# Designing a nanobody against a PadR-family regulator

The target is a bacterial DNA-binding transcriptional regulator of the PadR family: MENNDAVQSILSELRRGVIVIAVLSQLKEEQYGYSLLKRLADQGFEMDQGTLYPLLRRLESQGLLQSIWRIEDDAHPRRYYVISSAGTDALVRLMNEWNQIVGTVQKML

The starting nanobody, numbered sequentially like the target, is: QVQLQESGGGLVQAGGSLRLSCAASGRTFVIDLLAWFRQTPGKEREFVAAIDIEIGDKLYADSVKGRLTISRGNAKNTVSLQMNVLKPDDTAVYYCAAFREVGFRTKIYWGQGTQVTVSS

Here is the predicted structure of the unmutated complex.
């Protein structure tokens, strides 16, 4: 059990290293936060909102995302996120770096 | 706890103008969105306008575009609703609302409302 927890912690660290790529890739169209959580989980990238929400806010403050408030039919506002032009440029650079890292690590194995 | 203070309501003739104001206060409280809703007797509250407090982006209901303008006030967490070319159909209680994000959910705080009456 404790060894299982240690491995899960290491796996979480690995996923955290690529989380920005995953998130930006899913925001080419507007997403509400719960729909983004579901899209990521459906593709094998599970996380809780306690992780995702602060990340979205940070990425917006860095100019990589934009957000838009929408008032839903029930008069309940929701914040939607979409990738900015700077975010799109960052995603390309991040994917290139990811590919280099994968190639490097593969050679070490 | 967020506290909302509305002012500026009253009686005005059709074609006239009013300016509503709302101030939000509360200890260590980040408000993400300030908004105006209105309600006539026997109907549900209707969205009118909202403004993102930090960046100033504005939202309007289609029914009020071009006639009503929301803006941030000079004081922190203050907004106003400039109402022009008022029609009898604009008669309602106008409520200020504050929205605070808690994760992906929003918590809503309501003011007491201010009456706007537009006579023919």
């Amino acid at each position: 059990m404790e060894n299982n927890d240690a491995v899960q912690s290491i796996l979480s660290e690995l996923r955290r290293g690529v989380i920005v790529i995953a998130v930006l890739s899913q925001l080419k169209e507007e997403q509400y936060g719960y729909s983004l959580l579901k899209r990521l989980a459906d593709q094998g990238f599970e996380m809780d909102q306690g992780t995702l929400y602060p990340l979205l806010r940070r990425l917006e403050s860095q100019g990589l995302l934009q957000s838009i408030w929408r008032i839903e039919d029930d008069a309940h506002p929701r914040r939607y996120y979409v990738i900015s032009s700077a975010g799109t440029d960052a995603l390309v650079r991040l994917m290139n770096e990811w590919n280099q890292i994968v190639g490097t690590v593969q050679k070490m194995l | 706890q967020v506290q909302l203070q509305e002012s500026g309501g009253g009686l005005v003739q059709a074609g006239g103008s009013l300016r509503l104001s709302c101030a939000a206060s509360g200890r260590t409280f980040v408000i993400d969105l300030l908004a105006w809703f209105r309600q006539t007797p026997g109907k549900e509250r209707e969205f009118v306008a909202a403004i993102d407090i930090e960046i100033g982006d504005k939202l309007y209901a289609d029914s009020v575009k071009g006639r009503l303008t929301i803006s941030r006030g000079n004081a922190k967490n203050t907004v106003s609703l400039q109402m022009n070319v008022l029609k009898p159909d604009d008669t309602a209680v106008y409520y200020c609302a504050a929205f605070r994000e808690v994760g992906f959910r929003t918590k809503i705080y309501w003011g007491q409302g201010t009456q706007v009456t537009v006579s023919s």

All structures and binding changes here are computational predictions, not experimental observations.

## 1. D52Y

The binder's Asp52, in CDR2, packs against and hydrogen-bonds to the target's Trp69. How does D52Y affect the favourability of binding?

It is predicted to drop sharply. Tyrosine still touches Trp69 and bonds to its backbone, but the binder's Leu33 and Leu59 each lose a contact, suggesting that the ring crowds its neighbours.

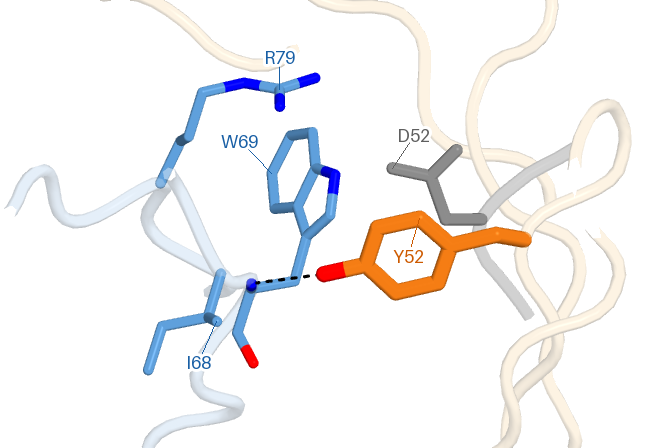
D52Y near target Ile68, Trp69 and Arg79, with the old side chain gray, the new one orange and target residues blue. Dashes in these pictures mark polar contacts in a single prediction; the text goes by what most predictions agree on, which may be fewer bonds.

## 2. L33Y/T106M

Leu33 in CDR1 and Thr106 in CDR3 both rest on target Trp69 and Pro77, and Thr106 bonds to the proline's backbone. Does L33Y/T106M tighten or loosen binding?

It loosens it, the prediction says. Tyr33 bonds to target Arg79 but leaves Pro77, while Met106 keeps only Pro77. Neither now spans both residues, which may explain the loss.

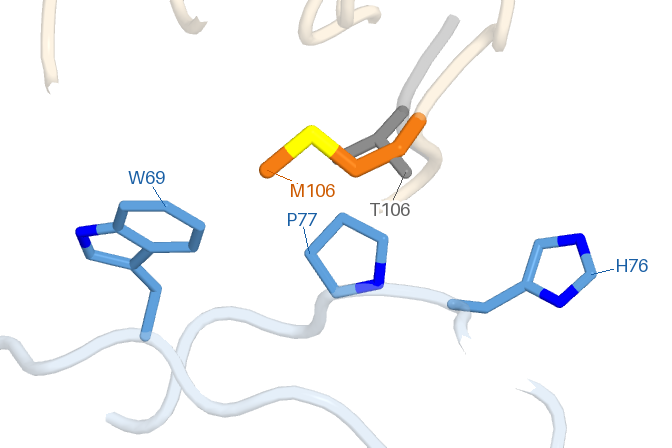
T106M near target Trp69, His76 and Pro77.

## 3. G103W/F104I

In CDR3, Gly103 grazes target Gln49 and Tyr53, while Phe104 nestles among the target's helical Gly33, Tyr34, Leu37, Gln49, Leu52, Tyr53 and Leu56. Is G103W/F104I worth synthesizing for tighter binding?

No, it is expected to bind far worse. No reliable pose emerges, so contacts cannot explain the result.

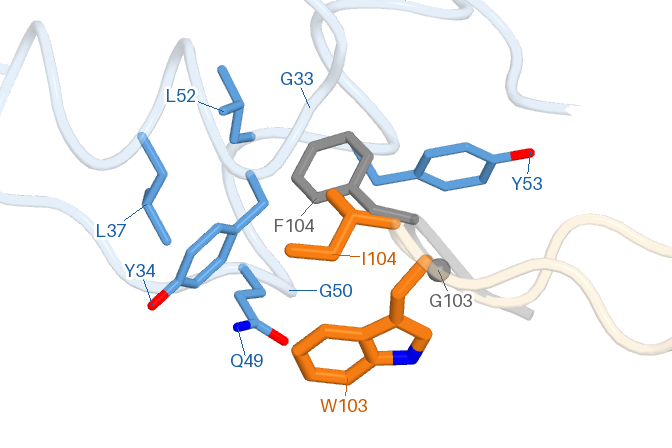
G103W/F104I with target Tyr34, Leu37, Gln49 and Tyr53.

## 4. T106L

T106L alone replaces the threonine that touches target Trp69 and Pro77 and bonds to the latter's backbone. What happens to predicted affinity?

It rises, making this candidate the current lead. Leucine gives up the hydrogen bond but packs on both rings, and the binder's framework Phe47 gains a backbone hydrogen bond with target Asp74. Nonpolar packing seems more valuable here than threonine's hydroxyl.

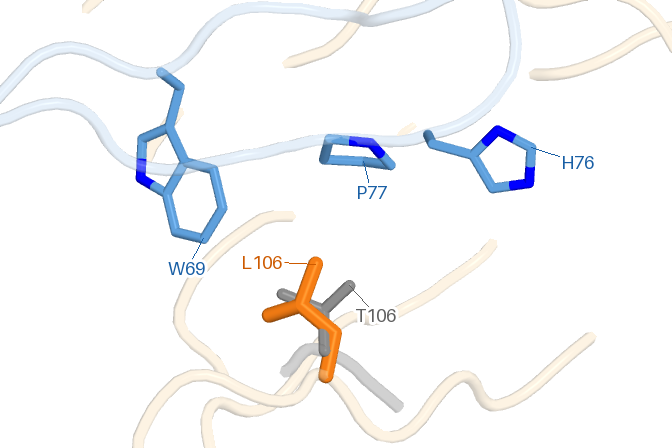
T106L near target Trp69, His76 and Pro77.

## 5. E101I

Glu101 in CDR3 packs on target Tyr53, Trp69 and Arg79, hydrogen-bonding to the tyrosine and forming a salt bridge with the arginine. Would you expect E101I to push affinity up or down?

Down, according to the prediction. Isoleucine retains packing on Trp69 and Arg79 but can make neither polar interaction. The binder's Asp32 also loses its bridge to Arg79, probably leaving that charge poorly compensated.

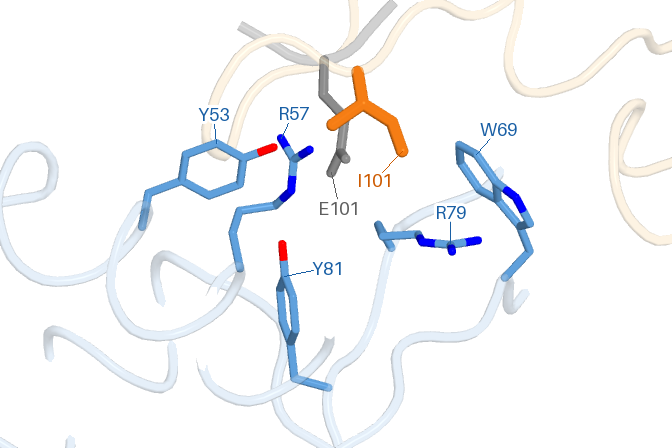
E101I near target Tyr53, Trp69 and Arg79.

## 6. L33W/D52I

The binder's Leu33 touches target Trp69 and Pro77, and Asp52 bonds to Trp69. How favourable is binding after L33W/D52I?

Much less so, as modelled. Trp33 touches only Pro77, and Ile52 packs without a hydrogen bond. Either mutation could be spoiling the fit around Trp69.

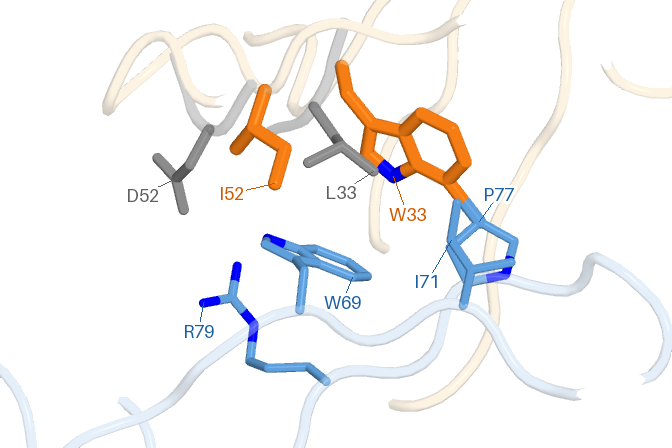
L33W/D52I near target Trp69, Ile71, Pro77 and Arg79.

## 7. E101Q/L106V

The current lead's Glu101 pairs with target Arg79, while Leu106 covers Trp69 and Pro77. Is binding tighter or looser with E101Q/L106V?

Far looser, by the look of the prediction. Glutamine hydrogen-bonds to target Arg79 and Tyr81, and valine keeps both packing partners. The missing charge, the shorter side chain at 106, or both may be responsible.

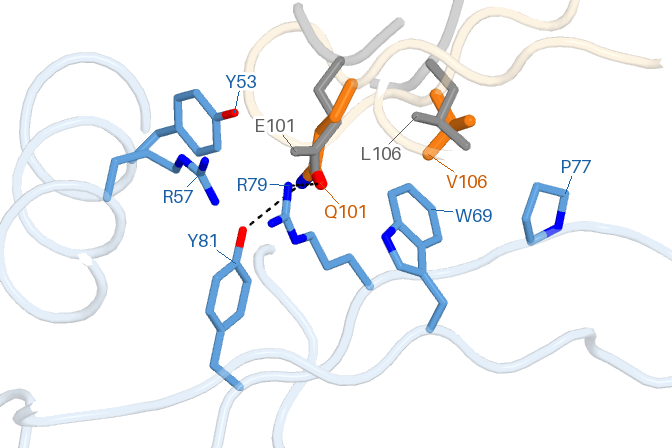
E101Q/L106V near target Tyr53, Trp69, Pro77, Arg79 and Tyr81.

## 8. F99S/G103S

Phe99 in CDR3 lies against target Pro77, and Gly103 skims Gln49 and Tyr53. Does F99S/G103S merit synthesis?

No, much weaker binding is expected. Ser99 bonds to target His76, Ser103 makes little contact, and the pose shifts. Losing the ring against proline is one plausible cause, though the mutations are not separated.

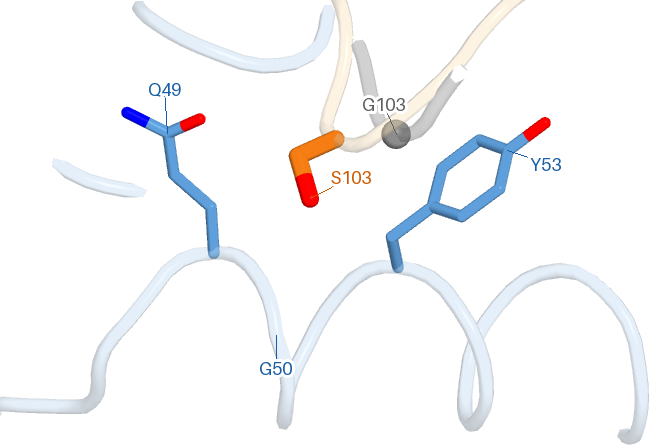
G103S near target Gln49, Gly50 and Tyr53.

## 9. F99R

F99R puts a flexible, charged side chain where the binder's phenylalanine meets target Pro77. How does predicted affinity change?

It falls steeply. Arginine bonds to the Pro77 backbone, and the nanobody adopts a different pose. Like the serine candidate, this suggests that nonpolar contact with the proline helps position the binder.

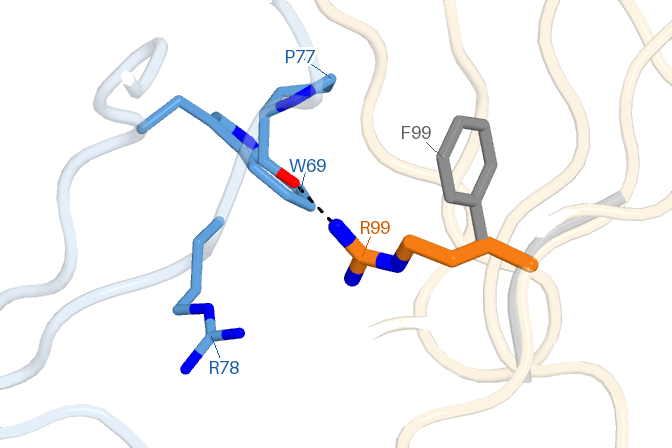
F99R near target Trp69, Pro77 and Arg78, with the old binder laid onto the new pose.

## 10. D52F/E101N

The binder's Asp52 bonds to target Trp69, and Glu101 to Tyr53 and Arg79. Which way does D52F/E101N move affinity?

Far down, in the prediction. There is no trustworthy pose to interpret, although removing either acid has accompanied earlier losses.

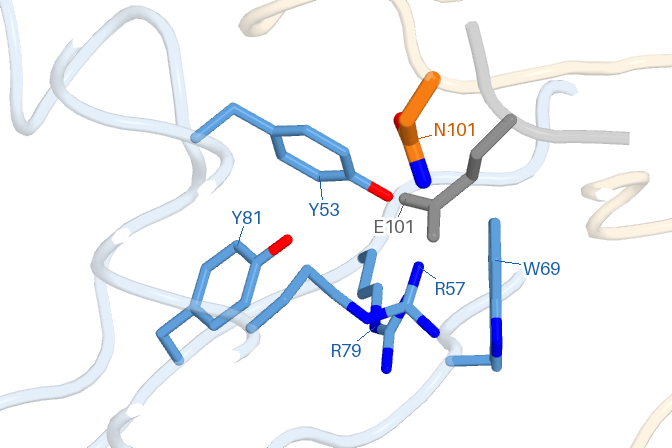
E101N with target Tyr53, Trp69 and Arg79.

## 11. D32N/I55T

Asp32 in CDR1 forms a salt bridge with target Arg79, whereas Ile55 in CDR2 has no stable target contact. What does D32N/I55T do to the favourability of binding?

It is predicted to go up, and this candidate, retaining T106L, becomes the current lead. Asn32 only brushes the target and Thr55 still lacks a steady contact, but the binder's Glu54 gains a salt bridge with target Arg57. Perhaps Glu101 is partner enough for Arg79. Neither mutation can be credited alone.

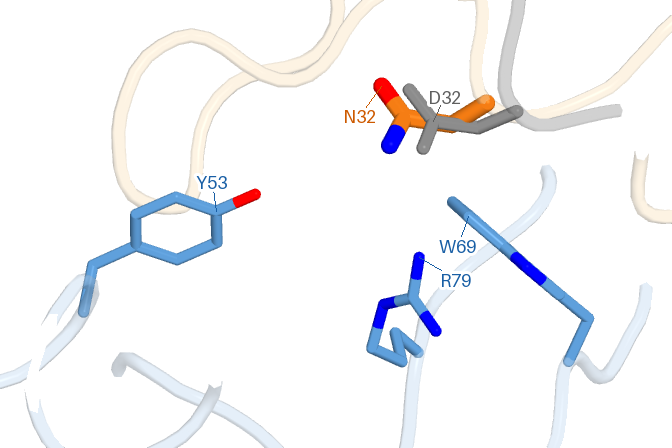
D32N near target Tyr53, Trp69 and Arg79.

## 12. L33W/L106Q

The binder's Leu33 and Leu106 each pack on target Trp69 and Pro77. Will L33W/L106Q tighten or loosen binding?

It is modelled as much looser. Both new residues pack only on Trp69, though glutamine bonds to the Pro77 backbone. The binder's Asp52 also loses Trp69. Together, the mutations appear to disrupt a close nonpolar fit.

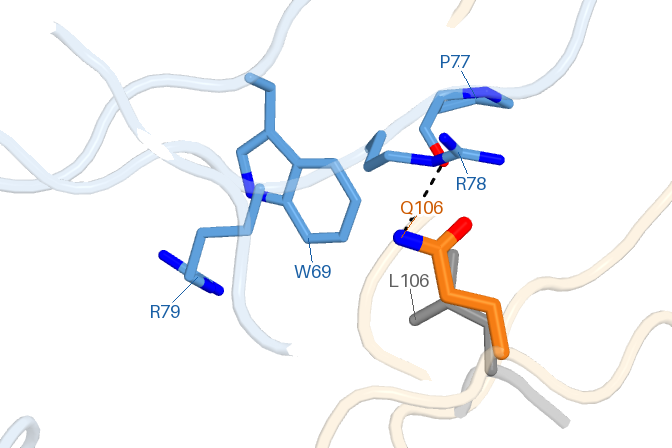
L106Q near target Trp69, Pro77 and Arg79.

## 13. E54D

Glu54 in CDR2 reaches target Arg57 through a salt bridge. Is E54D worth making for tighter binding?

Probably not; predicted binding looks about the same, so Glu54 stays. The shorter aspartate makes no steady contact, implying that this bridge contributes little and may not explain the gain from D32N/I55T.

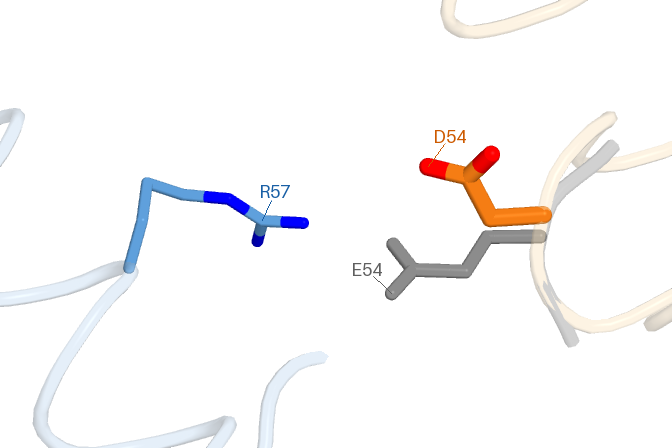
E54D near target Arg57.

## 14. G103F/F104L

The binder's Gly103 lightly touches target Gln49 and Tyr53, while Phe104 fills the helical pocket. Where does G103F/F104L take predicted affinity?

It falls a long way. Phe103 packs on target Gln49, Gly50 and Tyr53, but Leu104 misses target Leu52 and Leu56. An underfilled pocket or a distorted loop could outweigh the added contact.

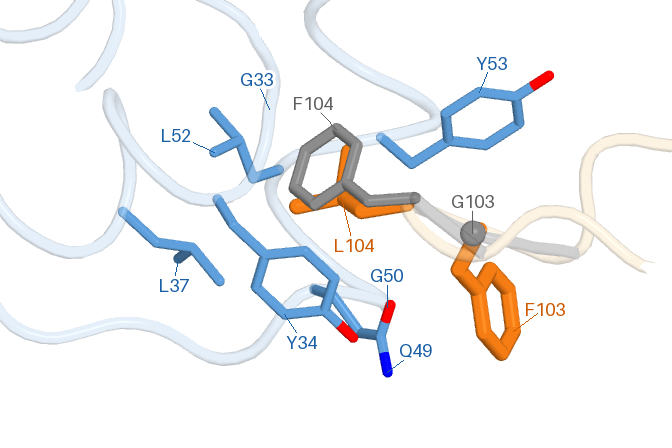
G103F/F104L near target Tyr34, Leu37, Gln49, Leu52 and Tyr53.

## 15. L33F

L33F enlarges the binder's leucine that rests on target Trp69 and Pro77. Do you expect affinity to move up or down?

Sharply down, by prediction. Phenylalanine keeps only Trp69, and the binder's framework loses contacts with target Asp74 and Ala75. Every aromatic tried here misses one of leucine's two partners, suggesting that shape matters more than size.

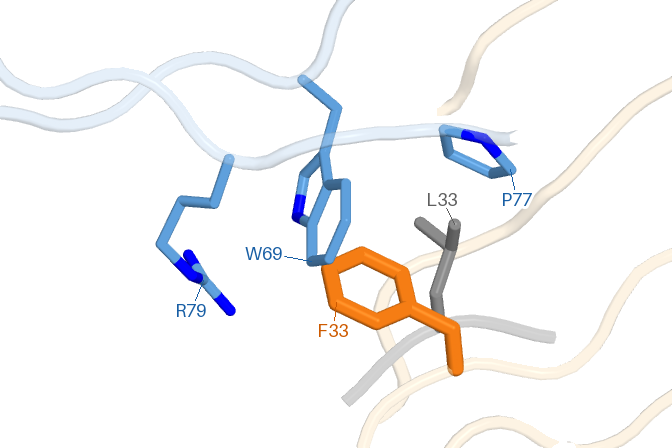
L33F near target Trp69, Pro77 and Arg79.

## 16. G103I

G103I adds a branched side chain where the binder's glycine grazes target Gln49 and Tyr53. How is the favourability of binding affected?

The computed effect is a large decline. Isoleucine packs on both residues, but the binder's Phe104 loses target Leu37 and its backbone hydrogen bond to Gln49. Glycine's small size and backbone freedom probably let its neighbour seat properly.

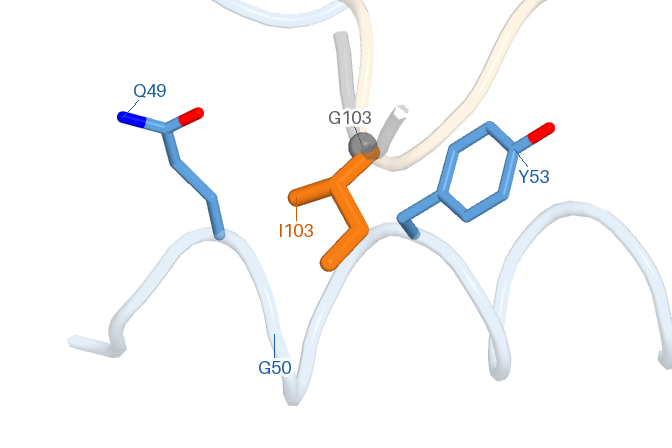
G103I near target Gln49, Gly50 and Tyr53.

## What the predictions favor

The best design is candidate 11, carrying D32N/I55T/T106L, with a confidently modelled interface and better predicted binding than the start: QVQLQESGGGLVQAGGSLRLSCAASGRTFVINLLAWFRQTPGKEREFVAAIDIETGDKLYADSVKGRLTISRGNAKNTVSLQMNVLKPDDTAVYYCAAFREVGFRLKIYWGQGTQVTVSS

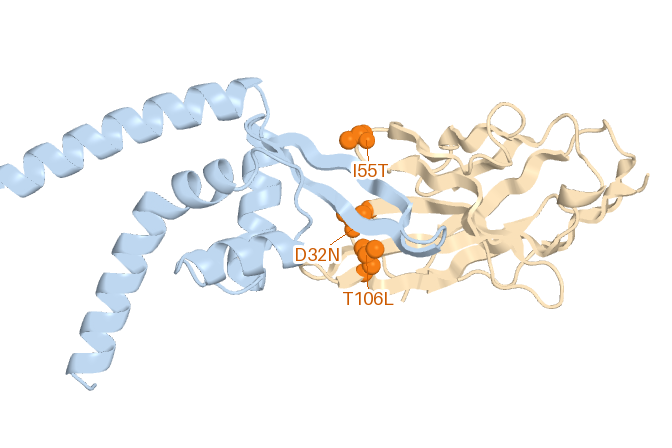
The whole final complex, with the target pale blue, the binder pale orange and the D32N/I55T/T106L side chains as orange spheres.

Around the target's Trp69 and Pro77, the predictions favor fitted nonpolar side chains: leucines at binder positions 33 and 106, and Phe99 against the proline. Small, polar Asp52 supplies a hydrogen bond to Trp69, while binder Phe37, Phe47 and Leu59 extend the contact to target Ile71 and Ala75.

At the target's helices, they favor Phe104 in the pocket with glycine before it, although position 104 is never changed alone. Glu101 provides the preferred negative charge for target Arg79 and a hydrogen bond to Tyr53. Salt bridges from binder positions 32 and 54 appear dispensable.

The predictions argue against aromatics at binder position 33, bulky replacements at 52, polar residues at 99, removing the charge at 101, and adding a side chain at 103.